# Fitting a minibinder to an aminoglycoside phosphotransferase family protein

A phenylalanine in one of the target's loops forms a meeting point for the first and second helices of the starting binder. The target is an aminoglycoside phosphotransferase family protein from uncultured Acetatifactor sp., and the binder has 63 residues. All structures and effects here are computed, not measured, and real binding may differ.

Target sequence: MDSHLIESNYDLKVSDMRLLEEHFGTEIYLIEAGAQKYIVKAMPLYFENVENEGFITEYLSGRSHKVARLIKSRDGSYVIRTPKFQFTVQEYIEGKTLPVNSAPKWFLEKSAEFLGKTTRDLQNYGTLSLRFGRDFFAADTAIRKKQQYVSELEQAKESGNRKIAPIWEEQIRHLERISEFKIDTDKLTYANSHCDFHIGQVIVKDYDITVIDWSSACRLPVCLDVITSYVFASPNCGEGAVDAEGLNGYIQAYMRHFPLREYDIKAMPYVLYFWHCVCNYRPDELAGIAENYRPIALLVQKLLNWLYVHVEELSEALEL

Starting binder sequence: MSKLKFLMYAIRIPQPKTKKEAEYLLNEAEEYLKDAKENGGTKKEIKTAEFLILDVEDQLRSF

Folding the sequences together gives this model.
Amino acid sequence: MDSHLIESNYDLKVSDMRLLEEHFGTEIYLIEAGAQKYIVKAMPLYFENVENEGFITEYLSGRSHKVARLIKSRDGSYVIRTPKFQFTVQEYIEGKTLPVNSAPKWFLEKSAEFLGKTTRDLQNYGTLSLRFGRDFFAADTAIRKKQQYVSELEQAKESGNRKIAPIWEEQIRHLERISEFKIDTDKLTYANSHCDFHIGQVIVKDYDITVIDWSSACRLPVCLDVITSYVFASPNCGEGAVDAEGLNGYIQAYMRHFPLREYDIKAMPYVLYFWHCVCNYRPDELAGIAENYRPIALLVQKLLNWLYVHVEELSEALEL
Amino acid sequence: MSKLKFLMYAIRIPQPKTKKEAEYLLNEAEEYLKDAKENGGTKKEIKTAEFLILDVEDQLRSF
């Protein structure tokens, strides 16, 4: 990727260009063009439907939601395709992200309102790709993962890896617990949502929010976005415990704009637990085998250990 | 994918957010595992790749 390719396709004169990050074959650049900043994402050609972030953010912006929009090229397209890669240019949003579990009360109120209003408005957008369907919540998902870790645990005990063995024992207990859950996806409300709505995707400026990175938008059990966006934002959850009073207030703020059924509310602790146990519990990071340590891995461990004891109590405390 | 690049992904496991991101990571992990088995990778390298493949396959079940 070079600045000449950007200048040939966009009415921009690039004065500076820096690689910010690279992950999963995607390169993210910060560019400066005069006094303006933009984000450029370069992606593999086989990534499908890259234009969808442009269409979704245009739709939401047209309904007065604060989002980072994609810039149209000279030919009116959201995406430029070369023989080797494809790329987008989007608005740079001025402001800051807040640390995990550091959200002030005004942020929680605005986030619940934003999530509820955007879920409501996306009902008229069209059907996004499904995520977290019936097969994901089947007991087989937990049992398969447990079987792999029982094998790994036996090898770790023989090799004397004292740090990872207790962490795998912990995850095996979680996998056993969630395998007993009866999550009925037919009773969950599936709708279009952000699907990655957490405090790190929210830019704060002047007591207001702008939500970025709509590339993950999908049709999912909306209760998962609701509880996830609260648990990783509220300071009350910073040690893993989930406060039912704060979560109830967050749910009620959300529901002013998008209705939830009783089952959505009662199930959301179980849905959160299942997802994080299968996908986000990181024994390798917790044991120090992975080079980079992520504070989120420790928080997920604390959350799951708390849910192991309290998931039913939390569910019973949540109110329609 | 080079051995160094794979180690960066395997050690720095960001969560894939889309199906295509997960498929990319799975392909890279499988290629690395094949290379490590064929070209004298350590037991740790092989186990890391196997663990990553399992984790990514479970994430793919969500899509």

Every mutation is in the binder. Each mutant is made from, and compared with, the parent, meaning the best design so far.

## The third helix and the C-terminus

For this binder, p.Leu25Met with p.Phe51Trp is predicted to hinder binding. In the parent, Leu25 in the second helix grazes target Phe24, while Phe51 in the third rests against target Tyr149 and Pro283. The mutant cannot be placed reliably, so its contacts offer no explanation.

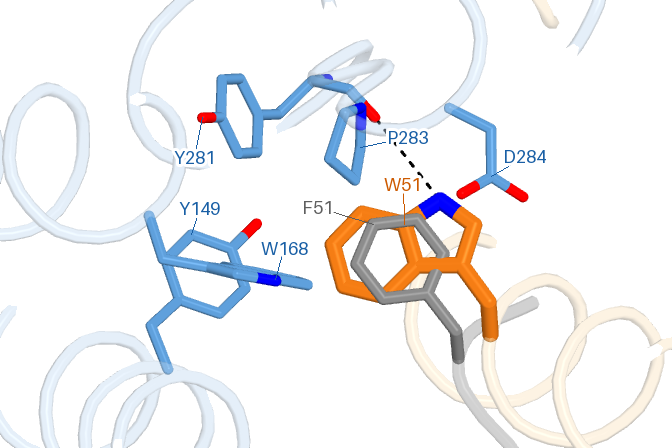
The p.Phe51Trp mutation near target Tyr149 and Pro283, with the old side chain in gray, the new one in orange and target residues in blue. The close-ups each come from a single predicted structure, whose polar contacts are dashed; the discussion ignores those that don't recur across predictions.

Binding is evaluated for p.Glu21Ile with p.Phe63Ala, and the prediction falls sharply. Binder Glu21, in the second helix, lies against target Phe24 and Phe47, and the terminal Phe63 against target Arg131. The mutant gives up both a charge and an aromatic ring, and has no dependable pose to show which matters.

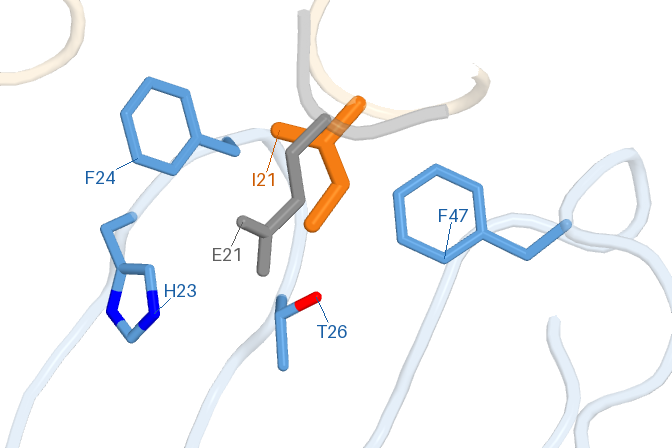
The p.Glu21Ile mutation, overlaid on the earlier pose, near target Phe24 and Phe47.

Swap in p.Phe51Ser and p.Ser62Thr, and the design ends up a much stronger predicted binder. Binder Ser51 trades the ring's contacts for hydrogen bonds to target Gln148 and Glu152, a polar surface that plausibly suits a small hydroxyl. Binder Thr62 keeps serine's hydrogen bonds to target Arg131 and the Phe132 backbone, and adds packing against Arg131. The pair shares the credit, and this mutant becomes the parent.

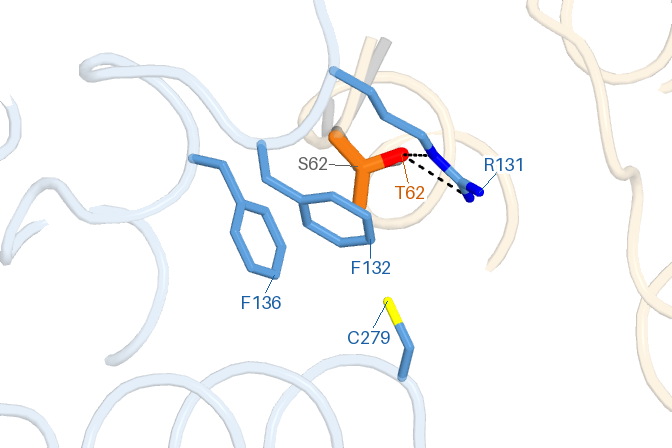
The p.Ser62Thr mutation beside target Arg131, Phe132 and Phe136.

According to the structural model, p.Met8Phe with p.Ser51Phe greatly decreases binding. Position 8, in the first helix, has no lasting target contact with either side chain. Binder Phe51 abandons the serine's hydrogen bonds and meets target Trp168 and Asp284. The pose shifts, and binder Arg61 loses its salt bridge to target Asp140. Bulk at 51 may be responsible, though it is not tested alone.

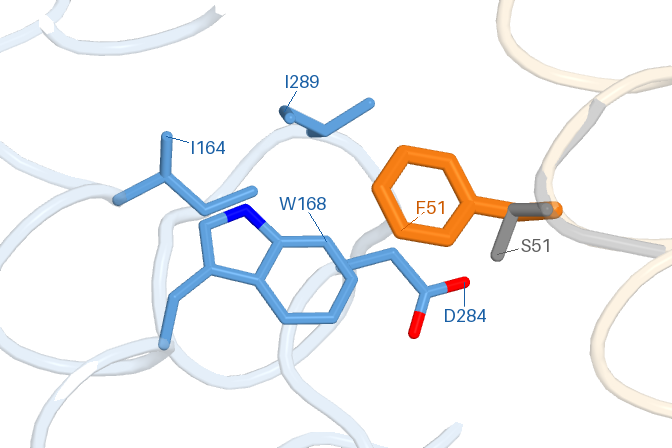
The p.Ser51Phe mutation near target Trp168 and Asp284, with the old binder overlaid on the new pose.

Assuming the binder acquires p.Met8Phe and p.Thr62Ser, the complex is expected to be less stable. Binder Phe8 now reaches target Ile289, while Ser62 keeps its hydrogen bonds but gives up packing against target Arg131. Binder Arg61 also loses its polar links to target Asp135, Asp140 and Thr141, which may outweigh the new hydrophobic contact.

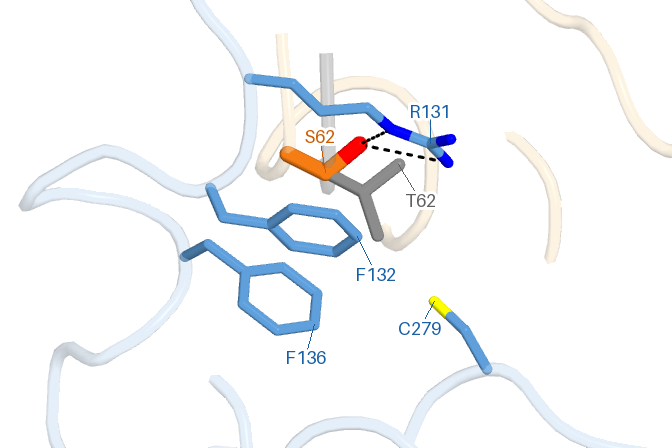
The p.Thr62Ser mutation beside target Arg131, Phe132 and Phe136.

Following p.Leu25Met and p.Phe63Ile, the target is predicted to be bound far worse than by the parent. Binder Leu25 and Phe63 originally lean on target Phe24 and Arg131, respectively. Both replacements remain hydrophobic, yet the mutant's placement is too uncertain to reveal a cause.

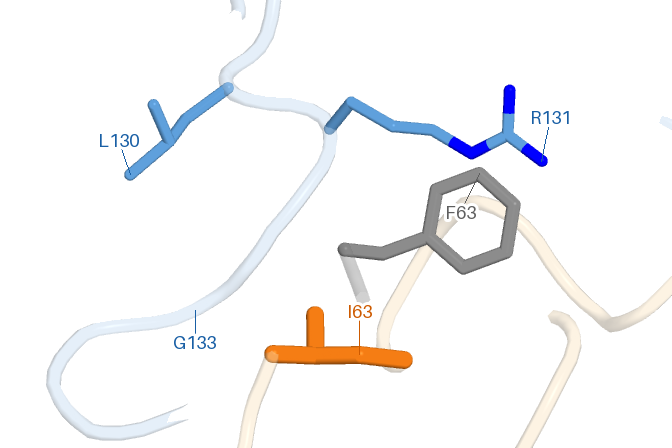
The p.Phe63Ile mutation near target Leu130, Arg131 and Gly133.

## The first helix and the target's aromatic loops

For this binder, p.Phe6Trp helps predicted binding. Binder Phe6 only brushes target Phe24, whereas the larger indole settles against it, probably by bridging a gap. Elsewhere, binder Arg12 meets target Arg282 and binder Thr18 hydrogen-bonds to target Glu48, although the third helix loses links to target Lys145, Gln148 and Gln155. Trp6 is carried forward.

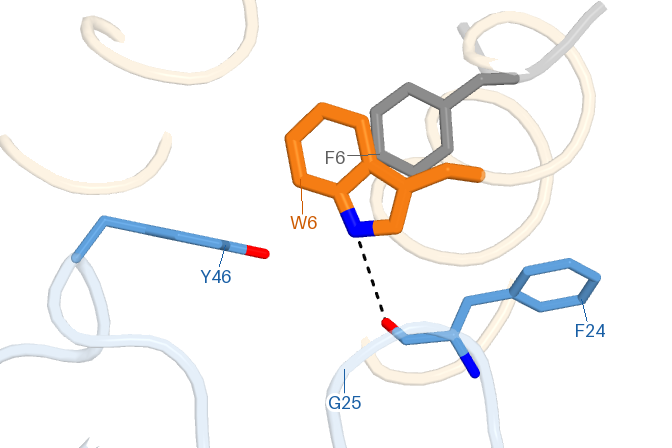
The p.Phe6Trp mutation near target Phe24, Gly25 and Tyr46.

Binding is evaluated for p.Pro14Glu with p.Thr62Ser, and the prediction improves. Binder Glu14 lies against target Phe47, where proline has no persistent contact. Binder Ser62 lets go of target Arg131 and hydrogen-bonds to the backbone of Phe132 and Gly133. The third helix recovers the links just lost, though binder Arg12 and Lys47 lose salt bridges. Since p.Thr62Ser also appears in an earlier, less favored mutant, its value is unresolved. Both mutations enter the parent.

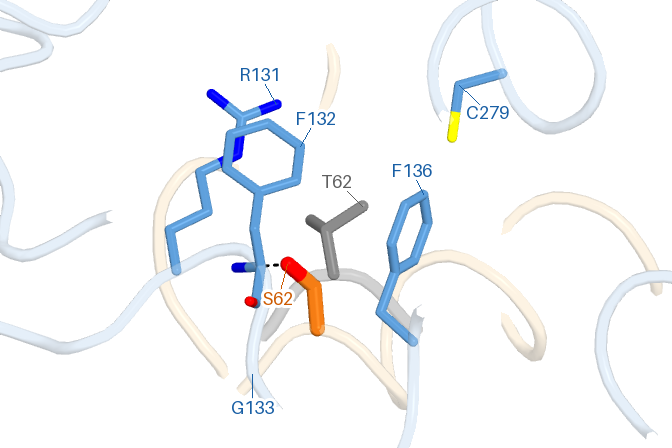
The p.Thr62Ser mutation beside target Arg131, Phe132, Gly133 and Phe136.

## The second helix and the loop before it

Swap in p.Glu21Lys, and the design ends up a much weaker predicted binder. In this parent, Glu21 nestles against target Tyr46, Phe47 and Glu48 and hydrogen-bonds to the Glu48 backbone. Lysine keeps the aromatic contacts but loses Glu48, and binder Glu14 parts from target Phe47. A carboxylate can accept a hydrogen bond from a backbone amide and lysine's side chain cannot, which may explain part of the cost.

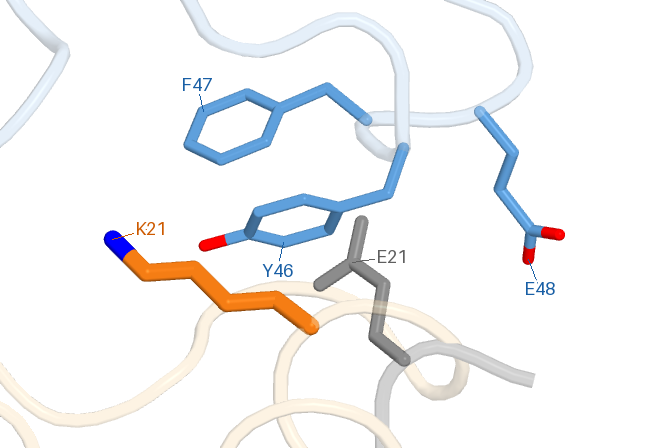
The p.Glu21Lys mutation beside target Tyr46, Phe47 and Glu48.

According to the structural model, p.Glu21Arg with p.Asp58Gln decreases binding. Binder Arg21 retains the aromatic contacts and a hydrogen bond to the target Glu48 backbone, and even forms a salt bridge with Glu48. In the third helix, however, Gln58 exchanges aspartate's salt bridges to target Arg144 and Lys145 for a hydrogen bond to the Thr141 backbone. Neutralizing an acid that faces basic residues is a plausible cost, but either mutation could contribute.

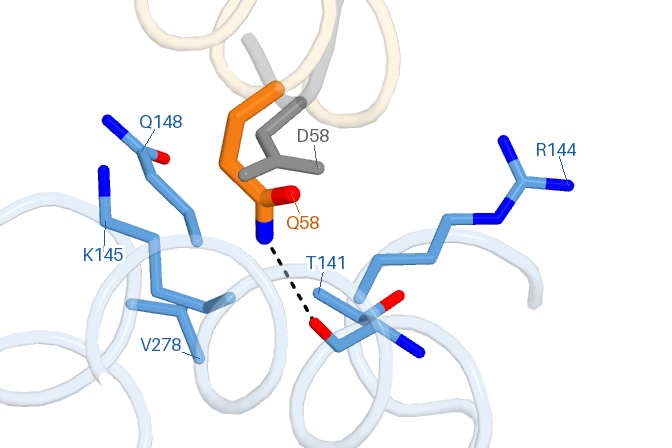
The p.Asp58Gln mutation near target Thr141, Arg144 and Lys145.

Assuming the binder acquires p.Glu21Phe and p.Tyr24Ile, the complex is expected to be far less stable. Binder Phe21 touches target Tyr46 and bonds to Glu48 through its own backbone, but no longer covers Phe47. Binder Ile24 loses tyrosine's contact with target Tyr46, and neighboring Leu25 detaches too. Greater hydrophobicity seems a poor substitute for fit along this loop.

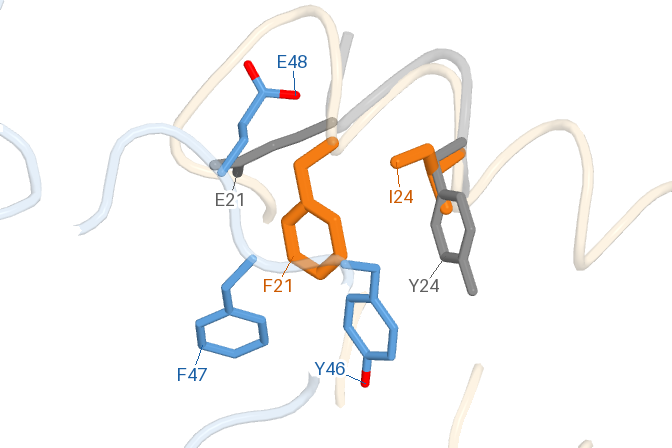
The p.Glu21Phe and p.Tyr24Ile mutations near target Tyr46, Phe47 and Glu48.

Following p.Gln15Tyr and p.Glu21Leu, the target is predicted to be bound much less well. Binder Gln15, in a loop, skims target Arg131, Trp275 and Cys279. Tyrosine adds bulk there, while leucine removes the carboxylate facing the target Glu48 loop. No trustworthy pose emerges, leaving the cause open.

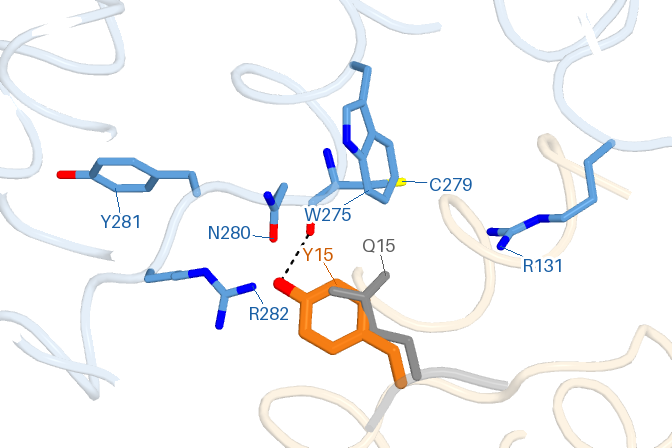
The p.Gln15Tyr mutation near target Arg131, Trp275 and Cys279.

## The target's charged helix and surrounding contacts

For this binder, p.Tyr9Leu with p.Arg61Asn is predicted to hinder binding severely. In the first helix, Leu9 still meets target Phe24 but loses tyrosine's packing and hydrogen bond with His23. In the third, Arg61 forms a salt bridge with target Asp140 and hydrogen bonds with Thr141 and the backbone of Asp135 and Phe136. The shorter, neutral Asn61 hardly reaches them, so two separate patches lose contacts together.

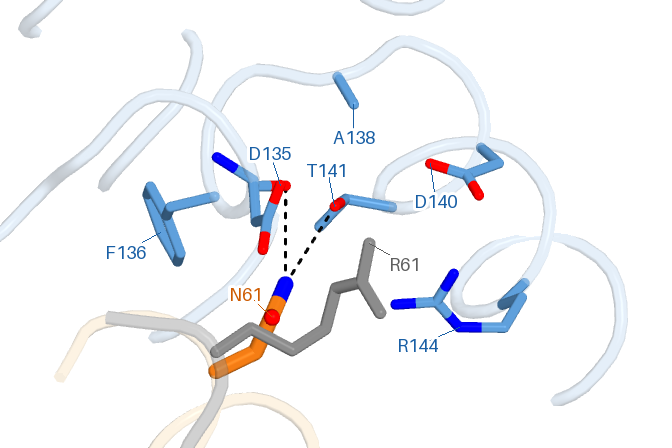
The p.Arg61Asn mutation near target Asp135, Phe136, Asp140 and Thr141.

Binding is evaluated for p.Arg61Val alone, and the prediction worsens. Binder Val61 rests against target Asp135 and Phe136 but makes none of arginine's polar links. It also removes a positive charge close to target Arg144, yet arginine's reach and bonding appear to be worth more than that relief.

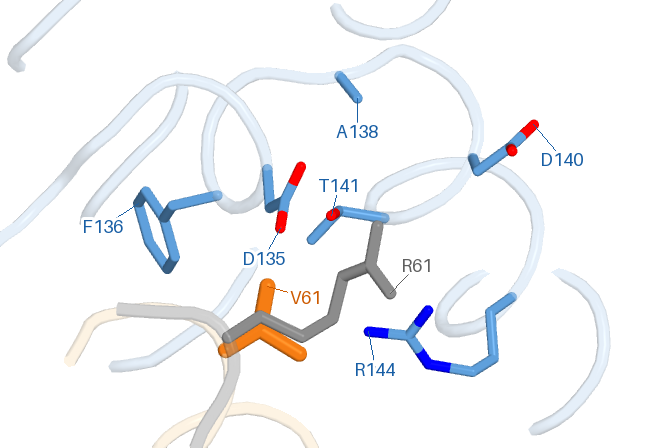
The p.Arg61Val mutation near target Asp135, Phe136, Asp140 and Arg144.

Swap in p.Lys17Val and p.Arg61Val, and the design ends up a weaker predicted binder. Binder Val17, in the loop before the second helix, keeps lysine's contact with target Ser216 without placing a like charge near Arg131. Val61 again lacks the polar network, and easing the repulsion at 17 does not appear to compensate.

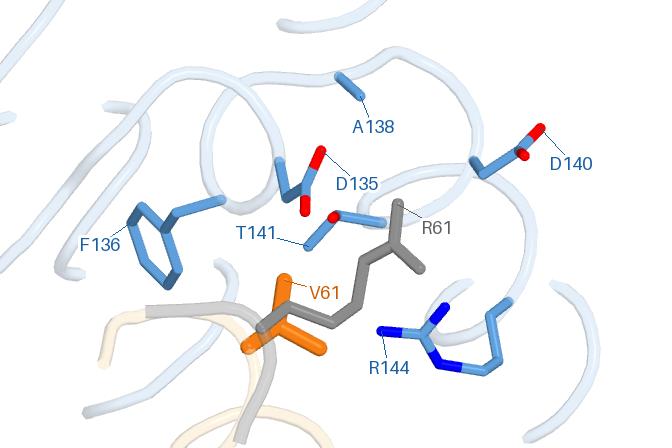
The p.Arg61Val mutation beside target Asp135, Phe136, Asp140 and Thr141.

According to the structural model, p.Arg12Ala with p.Phe63Leu sharply decreases binding. Binder Arg12 is only marginally in contact with target Arg282, and Ala12 gains a backbone hydrogen bond to it. Binder Leu63 still lies against target Arg131. These local changes do not explain so large a drop, although binder Arg61 loses its hold on target Asp135 and Phe136.

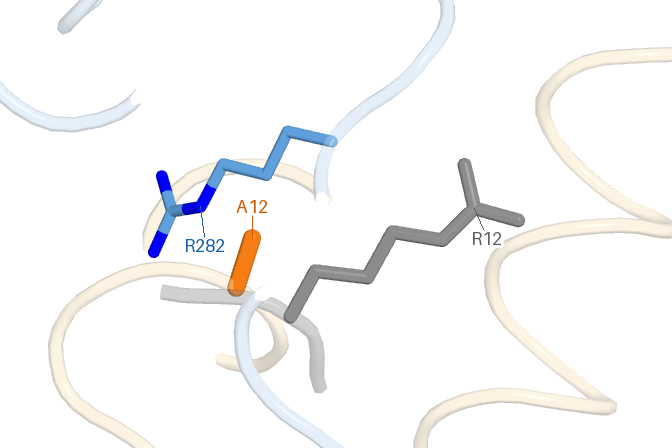
The p.Arg12Ala mutation beside target Arg282.

Assuming the binder acquires p.Glu14Asp and p.Asp58Glu, the complex is expected to be less stable. The shorter Asp14 scarcely reaches target Phe47. The longer Glu58 keeps the salt bridge to target Arg144 and gains a hydrogen bond to Thr141, but loses the salt bridge to Lys145. Both charges are conserved, suggesting that length matters at one or both positions.

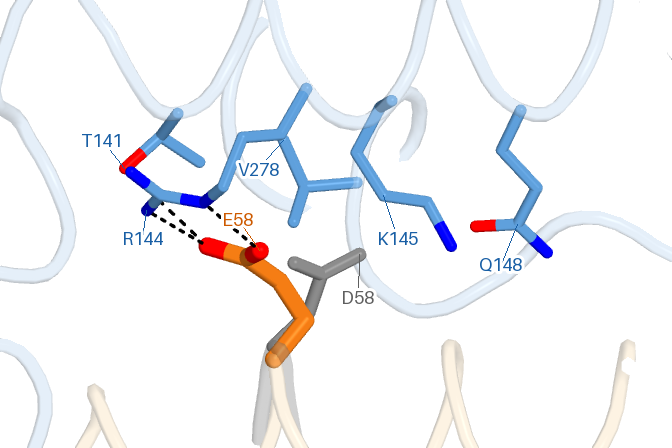
The p.Asp58Glu mutation near target Thr141, Arg144 and Lys145.

## The assembled interface

The best design carries p.Phe6Trp, p.Pro14Glu and p.Phe51Ser, with position 62 back at its original serine. Its interface is modelled with confidence, and its predicted binding is far better than that of the starting design.

Final binder sequence: MSKLKWLMYAIRIEQPKTKKEAEYLLNEAEEYLKDAKENGGTKKEIKTAESLILDVEDQLRSF

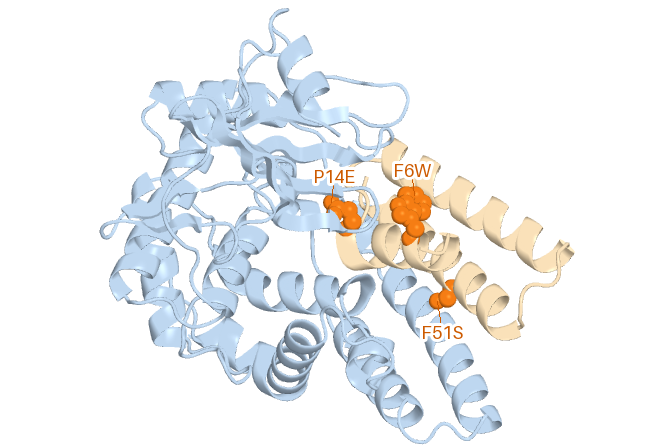
The whole final complex, with the target in pale blue, the binder in pale orange and side chains that differ from the start as orange spheres.

Around target His23, Phe24 and Tyr46, the predictions favor aromatic binder residues. Tryptophan at 6 has the most direct support and, in the final model, also hydrogen-bonds to the target Phe24 backbone. Binder Tyr9 and Tyr24 complete this patch. Against target Phe47 and Glu48, the predictions favor binder glutamates at 14 and 21, and every mutant replacing Glu21 fares worse, whether the substitute is basic or hydrophobic.

Along the target's charged helix, they favor polar side chains of the appropriate length: a small serine at binder position 51 for Gln148, aspartate at 58 for Arg144 and Lys145, and arginine at 61 for Asp140, Thr141 and the nearby backbone. Serine or threonine can serve at 62, with Phe63 against target Arg131.

The predictions argue against replacing Glu21 or shortening Arg61, each of which is costly as a single mutation. They also discourage a bulky ring at 51, a different side chain at 58 and the loss of the ring at 63, although that evidence comes only from paired mutations.